Designing a minibinder against an Arthrobacter protein

The target is a nuclear transport factor 2 family protein from Arthrobacter.

Target sequence: MTHSPTGTAAAPRTASAAGAAADSDIELIRRLTHEYVSALDGGRLDDLLALFTEDGVWDGTGWGIPAVQGTAALREFFTSTMASNRGTCHLVLNHIIDVDGDAAKGTAYFHAFGRRLDGSLQDSLGLYSDSFARTARGWKFARRSVSGLLTPPAAD

Starting binder sequence: SKELEARFHKLRVELYSIMWDFYFGNKNYEKMEKKLEKLEKEVKELLKEAEEKLDPNDPEVKKLLKDIRENLKDVKRVLAFVRRQMQ

In silico complex, binder last:
Amino acid sequence: MTHSPTGTAAAPRTASAAGAAADSDIELIRRLTHEYVSALDGGRLDDLLALFTEDGVWDGTGWGIPAVQGTAALREFFTSTMASNRGTCHLVLNHIIDVDGDAAKGTAYFHAFGRRLDGSLQDSLGLYSDSFARTARGWKFARRSVSGLLTPPAAD
Amino acid sequence: SKELEARFHKLRVELYSIMWDFYFGNKNYEKMEKKLEKLEKEVKELLKEAEEKLDPNDPEVKKLLKDIRENLKDVKRVLAFVRRQMQ
């Protein structure tokens, strides 16, 4: 109710009400992607798992990491991810989100910083390609796929 | 049975750990090959033991065996990838 109607001549209902609903979904999905990196970097495993549908997929096959499907397997995977380092920071940006009813797709770049167990720093650049589903409990990841764009080779 | 499931969890986590180290900076293919060869052997031994000891008609056992077999396939794929990089 915060948006004024647009002046479009063809709209049978207010275009700003339809635009506000679509903008609201995009904003909720963007927040979901921020909640993902917040939970991951914060070591909040249950919060992270709750962001996926029960049969949700984390797909690392673009990196040579097998796809991981379902809450139990995702728990094992994210536990291993959190145990593999002494802390991470993921920046997620350049979102493109397209909503189609109860489904949505999105892309975003990420820049991830991690401190390895030996204390050295690692960073990488990559792309998330996401599918989302609207559920009774809000928008969730149905699939998050990762590909590496500019991960440098190991340096001498 | 619970011991077998715990062993599987540890081995799956080990695969993920090796793969994370590979992607984020550890490109020592020889070291990775050795770790993956050891992991493959351990997963094969676990699969054989689970097939011998557990009731194949139990749905929970069917799921566990399926998961172990998929993990073994993944280990083999990653090992093949590493070996190609070394040629």

All structures and effects on binding here are computed predictions, not measurements.

Step 1. If the starting binder acquires arginine in place of Val13 and methionine in place of Arg77, which way does binding move?

Result: Sharply upward, the prediction says, and this variant becomes the baseline. Val13 only grazes target Glu76, whereas the longer, positive arginine forms a salt bridge with it, displacing that of binder Arg12. Arg77 has no lasting contact, but nonpolar methionine rests against target Pro66. Either mutation could be responsible.

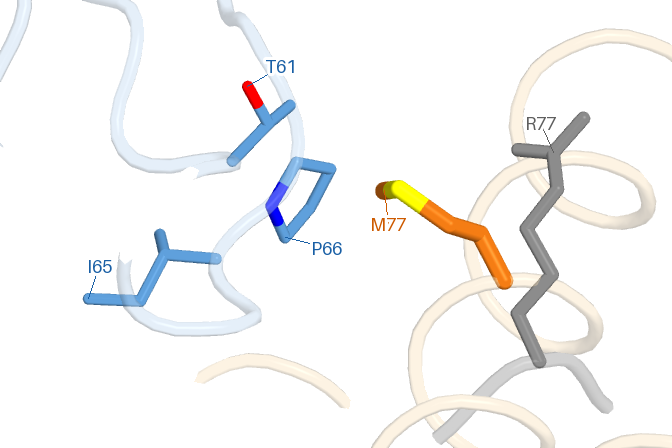
Methionine (orange) in place of Arg77 (gray), with target Thr61, Ile65 and Pro66 in blue. In every panel, a dashed line is a polar contact in that particular model; the text counts only contacts that most of the models share.

Step 2. Is binding better with methionine in place of both Tyr16 and Lys27?

Result: No, it is predicted to be much worse. The tyrosine lies against target Glu76, Phe77 and Ser80, while methionine keeps only Phe77, suggesting that this surface suits a broad ring. Position 27 also loses its contact with target Ala154.

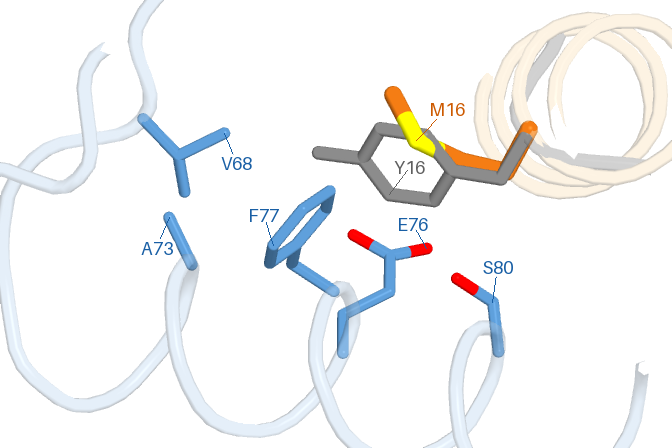
Methionine in place of Tyr16, near target Glu76, Phe77 and Ser80.

Step 3. Would glutamine in place of Asp74 and histidine in place of Phe81 make the binder bind any differently?

Result: Yes, far more weakly in the model. Both positions keep their partners, and histidine adds a hydrogen bond to the backbone of target Trp63. The cost may lie elsewhere: the binder shifts, its His9 loses a hydrogen bond to target Glu76, and its Trp20 loses contacts with target Phe77 and Ser80.

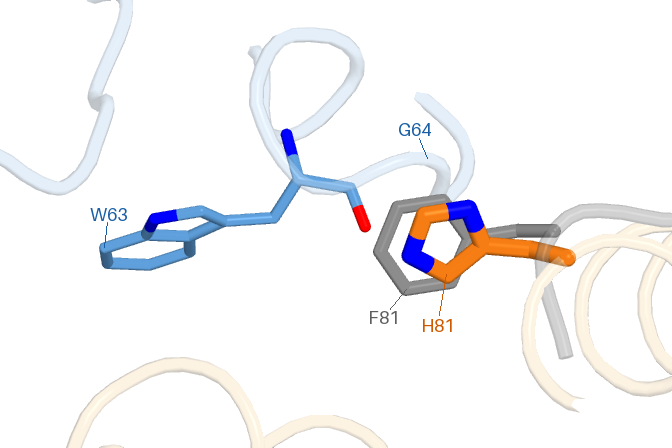
Histidine in place of Phe81, beside target Trp63 and Gly64.

Step 4. Would you keep a variant with tryptophan in place of Met19, phenylalanine in place of Tyr23 and asparagine in place of Phe81?

Result: Keep it; predicted binding improves, making it the baseline. Met19 touches target Ile65 and Pro66; tryptophan covers Ile65 and Trp63 and takes over the hydrogen bond from binder Tyr23 to the Trp63 backbone. Phe23 meets nonpolar target Leu149, while Asn81 gives up most of the old ring's contact. The contacts at 19 and 23 plausibly outweigh that loss.

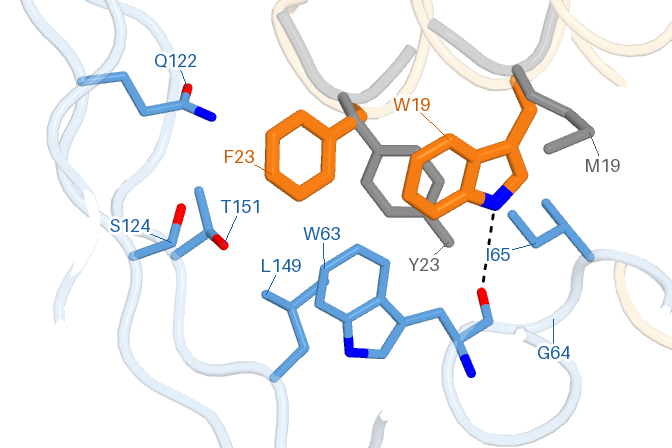
Phenylalanine in place of Tyr23 and tryptophan in place of Met19, with target Trp63, Ile65 and Leu149.

Step 5. Before alanine in place of Tyr16 and glycine in place of Asp74 go on an order sheet, do they hurt binding?

Result: Yes, predicted binding suffers badly. The binder cannot be placed reliably, so its new contacts are unknown. Alanine probably cannot cover target Glu76, Phe77 and Ser80 as tyrosine does, and glycine removes a side chain from target Pro66 and may loosen the binder's third helix.

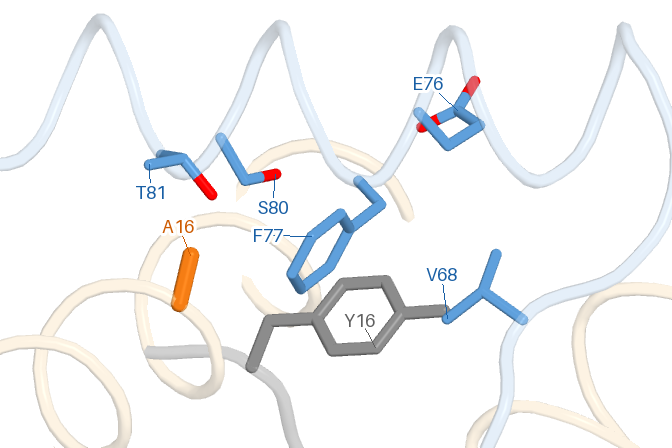
Alanine in place of Tyr16, with target Glu76, Phe77 and Ser80.

Step 6. What happens to affinity with isoleucine in place of Tyr16, asparagine in place of Phe23 and tryptophan in place of Asp74?

Result: Predicted affinity falls steeply, again without a trustworthy bound structure. The rings that meet target Phe77 and Leu149 are gone, and a bulky one replaces the small residue beside target Pro66. Any of these could contribute.

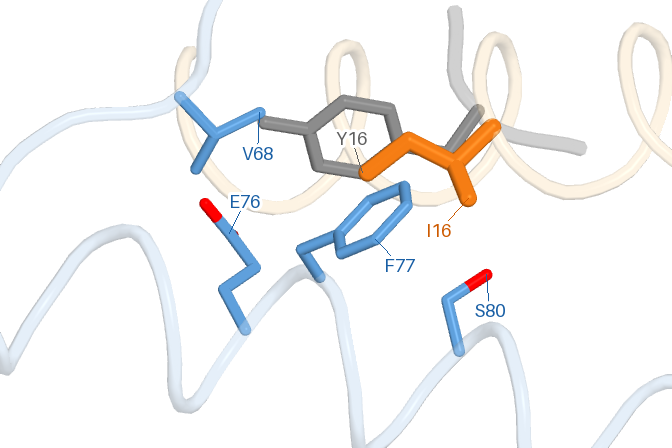
Isoleucine in place of Tyr16, with target Val68, Glu76, Phe77 and Ser80.

Step 7. If the baseline acquires methionine in place of Trp19, tyrosine in place of Phe23 and tyrosine in place of Asn81, where does binding go?

Result: Far downward, by prediction. Both tyrosines touch target Trp63, but methionine returns to target Ile65 and Pro66 and cannot donate tryptophan's hydrogen bond. In this arrangement, the added ring contacts apparently do not compensate.

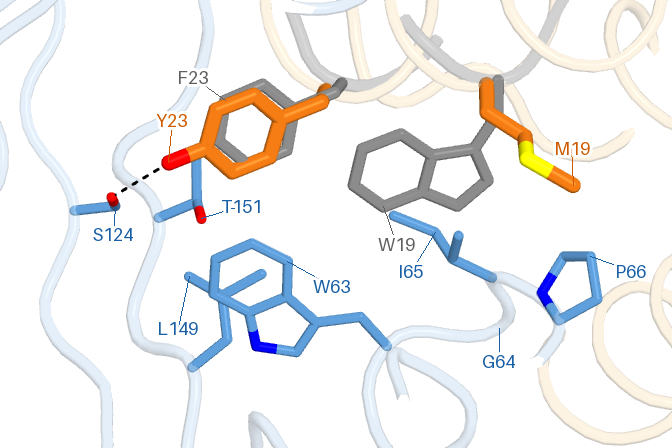
Tyrosine in place of Phe23 and methionine in place of Trp19, with target Trp63, Ile65, Pro66 and Leu149.

Step 8. Is binding better with arginine in place of Phe24, tryptophan in place of Asn26 and threonine in place of Met77?

Result: No, computed binding is much worse, and the binder shifts. Phe24 nestles against target Ser84, Asn85, Arg116 and Gln122, whereas arginine only skims the area, perhaps repelled by Arg116. The shorter threonine loses target Pro66. Trp26 gains contact with target Arg116 without rescuing the variant.

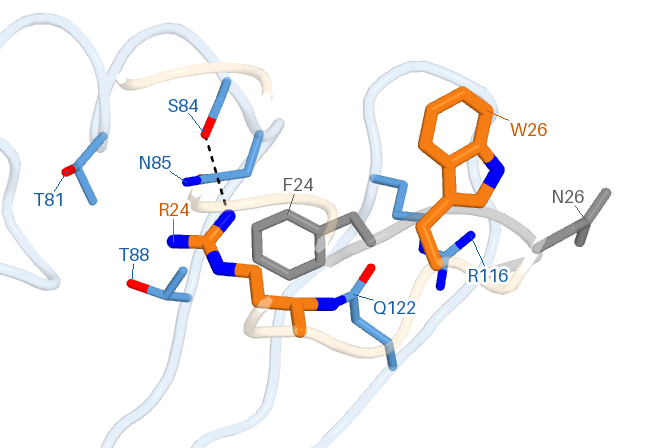
Arginine in place of Phe24 and tryptophan in place of Asn26, near target Asn85, Arg116 and Gln122, with the old binder overlaid on the new pose.

Step 9. Would tyrosine in place of Phe23, glutamine in place of Asp74 and glutamate in place of Gln85 change binding?

Result: Yes, it is expected to be far weaker. Position 23 keeps target Leu149 but loses its backbone hydrogen bond to target Gln122. Position 74 still meets target Pro66, and position 85 stays off the interface. Indirect losses may matter: binder Arg13 gives up its salt bridge and binder Trp19 its hydrogen bond, although other polar contacts form.

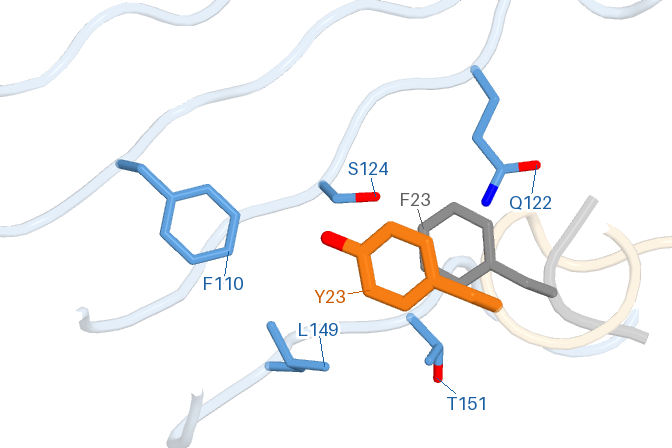
Tyrosine in place of Phe23, near target Gln122, Ser124 and Leu149.

Step 10. Would you keep or drop lysine in place of Arg13, leucine in place of Trp19 and serine in place of Asn26?

Result: Drop them; modelled binding suffers greatly. Lysine keeps the charge but not the salt bridge to target Glu76, possibly for lack of reach. Leucine loses target Trp63 and only brushes nearby loop residues. Position 26 has little contact to lose.

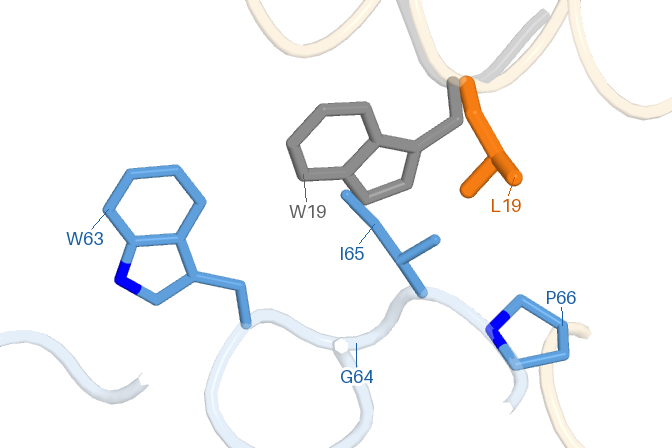
Leucine in place of Trp19, with target Trp63, Gly64, Ile65 and Pro66.

Step 11. Do leucine in place of Tyr16, methionine in place of Trp19 and tyrosine in place of Lys27 hurt binding?

Result: Yes, severely, according to the prediction. Leucine keeps the partners of Tyr16, but methionine loses target Trp63, and position 27 goes from faint contact to none that lasts. The binder also moves, separating its Arg13 from target Glu76, which may add to the cost.

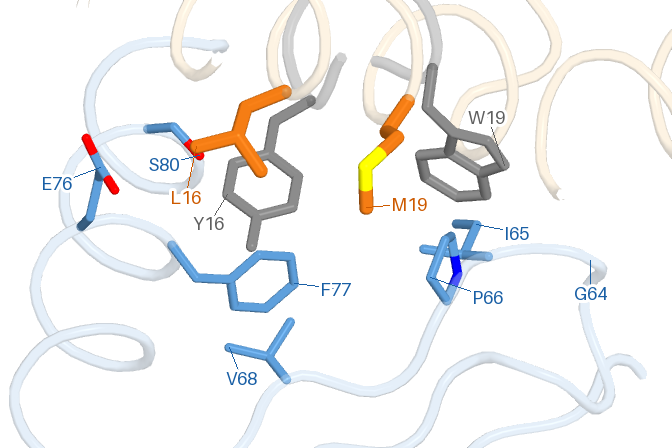
Leucine in place of Tyr16 and methionine in place of Trp19, with target Ile65, Pro66, Glu76 and Phe77.

Step 12. How does affinity respond to methionine in place of Trp19, isoleucine in place of Phe22 and tyrosine in place of Phe23?

Result: Predicted affinity increases, and this becomes the baseline. The binder settles into a different position. Isoleucine meets target Ile65, where Phe22 has no stable partner, and methionine trades target Trp63 for Pro66 and Phe77 while keeping Ile65. Position 23 leaves target Leu149 for a largely aromatic pocket of target Trp58, Trp63, His90, Phe110 and Ala112. There the tyrosine hydroxyl, which phenylalanine lacks, hydrogen bonds to target His90 and Tyr128.

The same mutations at 19 and 23 fare poorly in step 7, alongside binder Phe22 and Tyr81. Their value therefore seems to depend on surrounding residues that let the tyrosine enter this pocket.

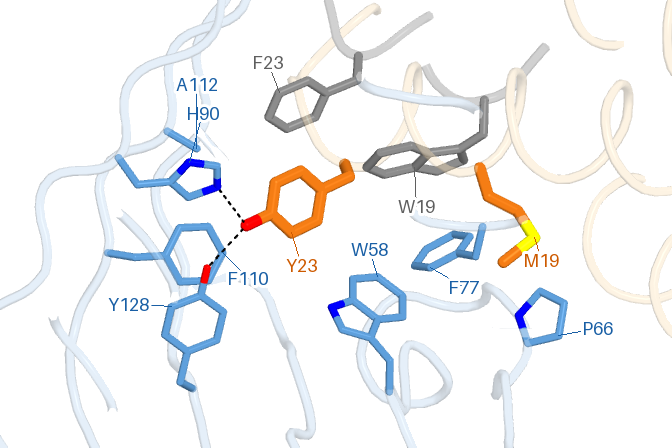
Tyrosine in place of Phe23 and methionine in place of Trp19, near target Trp58, Phe77, His90 and Tyr128, with the old binder overlaid on the new pose.

Step 13. With tyrosine in place of both Trp20 and Asn26, and tryptophan in place of Val78, which way does binding move?

Result: Steeply downward in the model, with no dependable placement of the binder. In the baseline, Trp20 fits against target Trp58, Phe77, Phe78 and Thr81, Asn26 meets target Gln122, and Val78 touches target Ile65 and Pro66. Tyrosine may underfill the first site, and tryptophan may crowd the last.

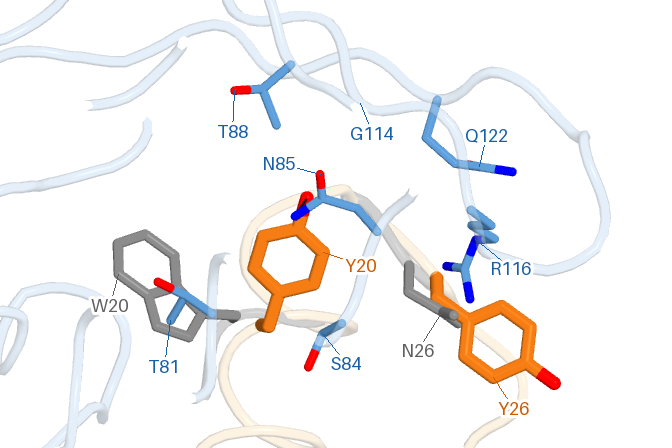
Tyrosine in place of both Trp20 and Asn26, with target Thr81, Asn85, Arg116 and Gln122.

Step 14. Is binding better with tyrosine in place of Arg13 and arginine in place of Tyr16?

Result: No, it is predicted to be far worse. Tyr13 leaves target Glu76 for Ser80 and Ala83, while Arg16 gains a salt bridge to target Glu76 but loses target Val68. Binder His9 and Trp20 also lose hydrogen bonds, so swapping ring and charge seems to unsettle their neighbours.

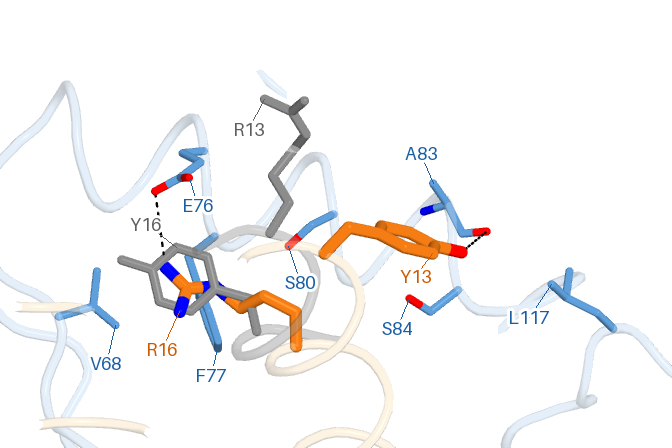
Arginine in place of Tyr16 and tyrosine in place of Arg13, with target Val68, Glu76, Ser80 and Ala83.

Step 15. Would asparagine in place of Gly25 and phenylalanine in place of Asn81 leave binding any different?

Result: Essentially no different in the prediction, so the baseline stays. Position 25 makes only glancing contact either way. Phenylalanine still touches target Gly64 but lacks asparagine's hydrogen bonds to the backbone of target Trp63 and Gly64, suggesting that these are dispensable here.

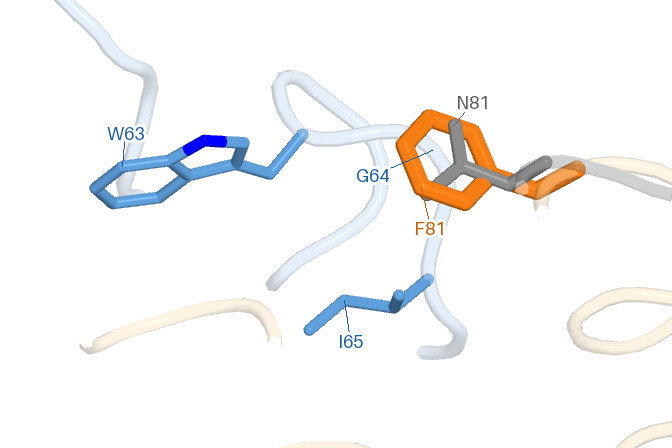
Phenylalanine in place of Asn81, beside target Trp63, Gly64 and Ile65.

Step 16. Would you keep or drop arginine in place of Tyr23, phenylalanine in place of Asn26 and aspartate in place of Asn81?

Result: Drop them; computed binding weakens greatly. The binder shifts, and of the tyrosine's pocket partners arginine retains only target Trp63, perhaps because its charge is costly to bury. Phe26 loses target Gln122, and Asp81 loses target Trp63 and Gly64.

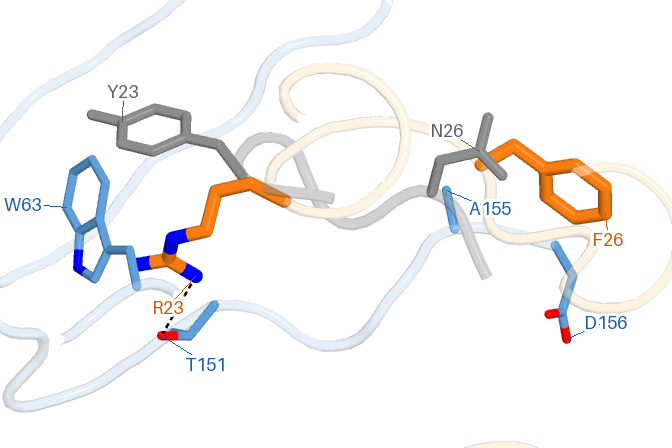
Arginine in place of Tyr23 and phenylalanine in place of Asn26, near target Trp63 and Thr151, with the old binder overlaid on the new pose.

The best design overall comes from step 12 and is predicted to bind far better than the start, with a confidently modelled interface. It differs from the start by carrying Arg13, Ile22, Met77 and Asn81.

Final binder sequence: SKELEARFHKLRRELYSIMWDIYFGNKNYEKMEKKLEKLEKEVKELLKEAEEKLDPNDPEVKKLLKDIRENLKDVKMVLANVRRQMQ

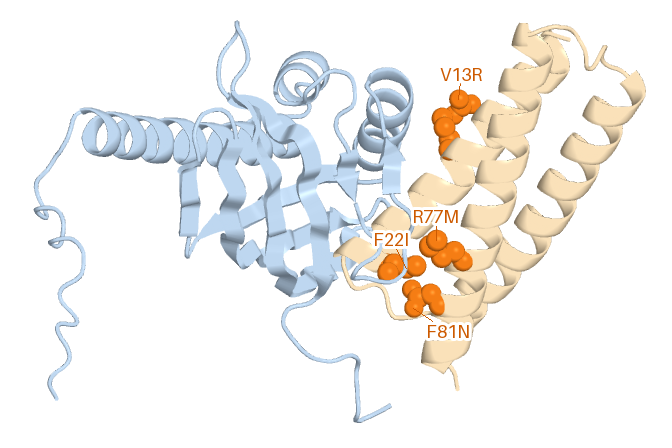
The final complex, with the target pale blue, the binder pale orange and side chains that differ from the start as orange spheres.

The predictions favor a binder whose first helix presents a row of aromatic side chains: Tyr16 against target Val68, Glu76 and Phe77, Trp20 against target Trp58, Phe77 and Phe78, Tyr23 bonded to target His90 and Tyr128, and Phe24 on the target strands around His90 and Ala112. They also favor hydrogen bond donors and positive charge at binder positions 9, 12 and 13, around target Glu76. Target Ile65 and Pro66 suit moderately sized nonpolar side chains, here Met19, Ile22, Met77 and Val78, with Asp74 alongside. Binder Asn26 meets target Gln122, and position 81 accepts asparagine or phenylalanine.

The predictions disfavor variants that remove the ring at 16, replace Trp20 or Asp74, put arginine at 23 or 24, or add bulk at 26 or 78. These mutations all come with others, so each warning is an inference, and as positions 19 and 23 show, the preferred side chain can change with how the binder sits.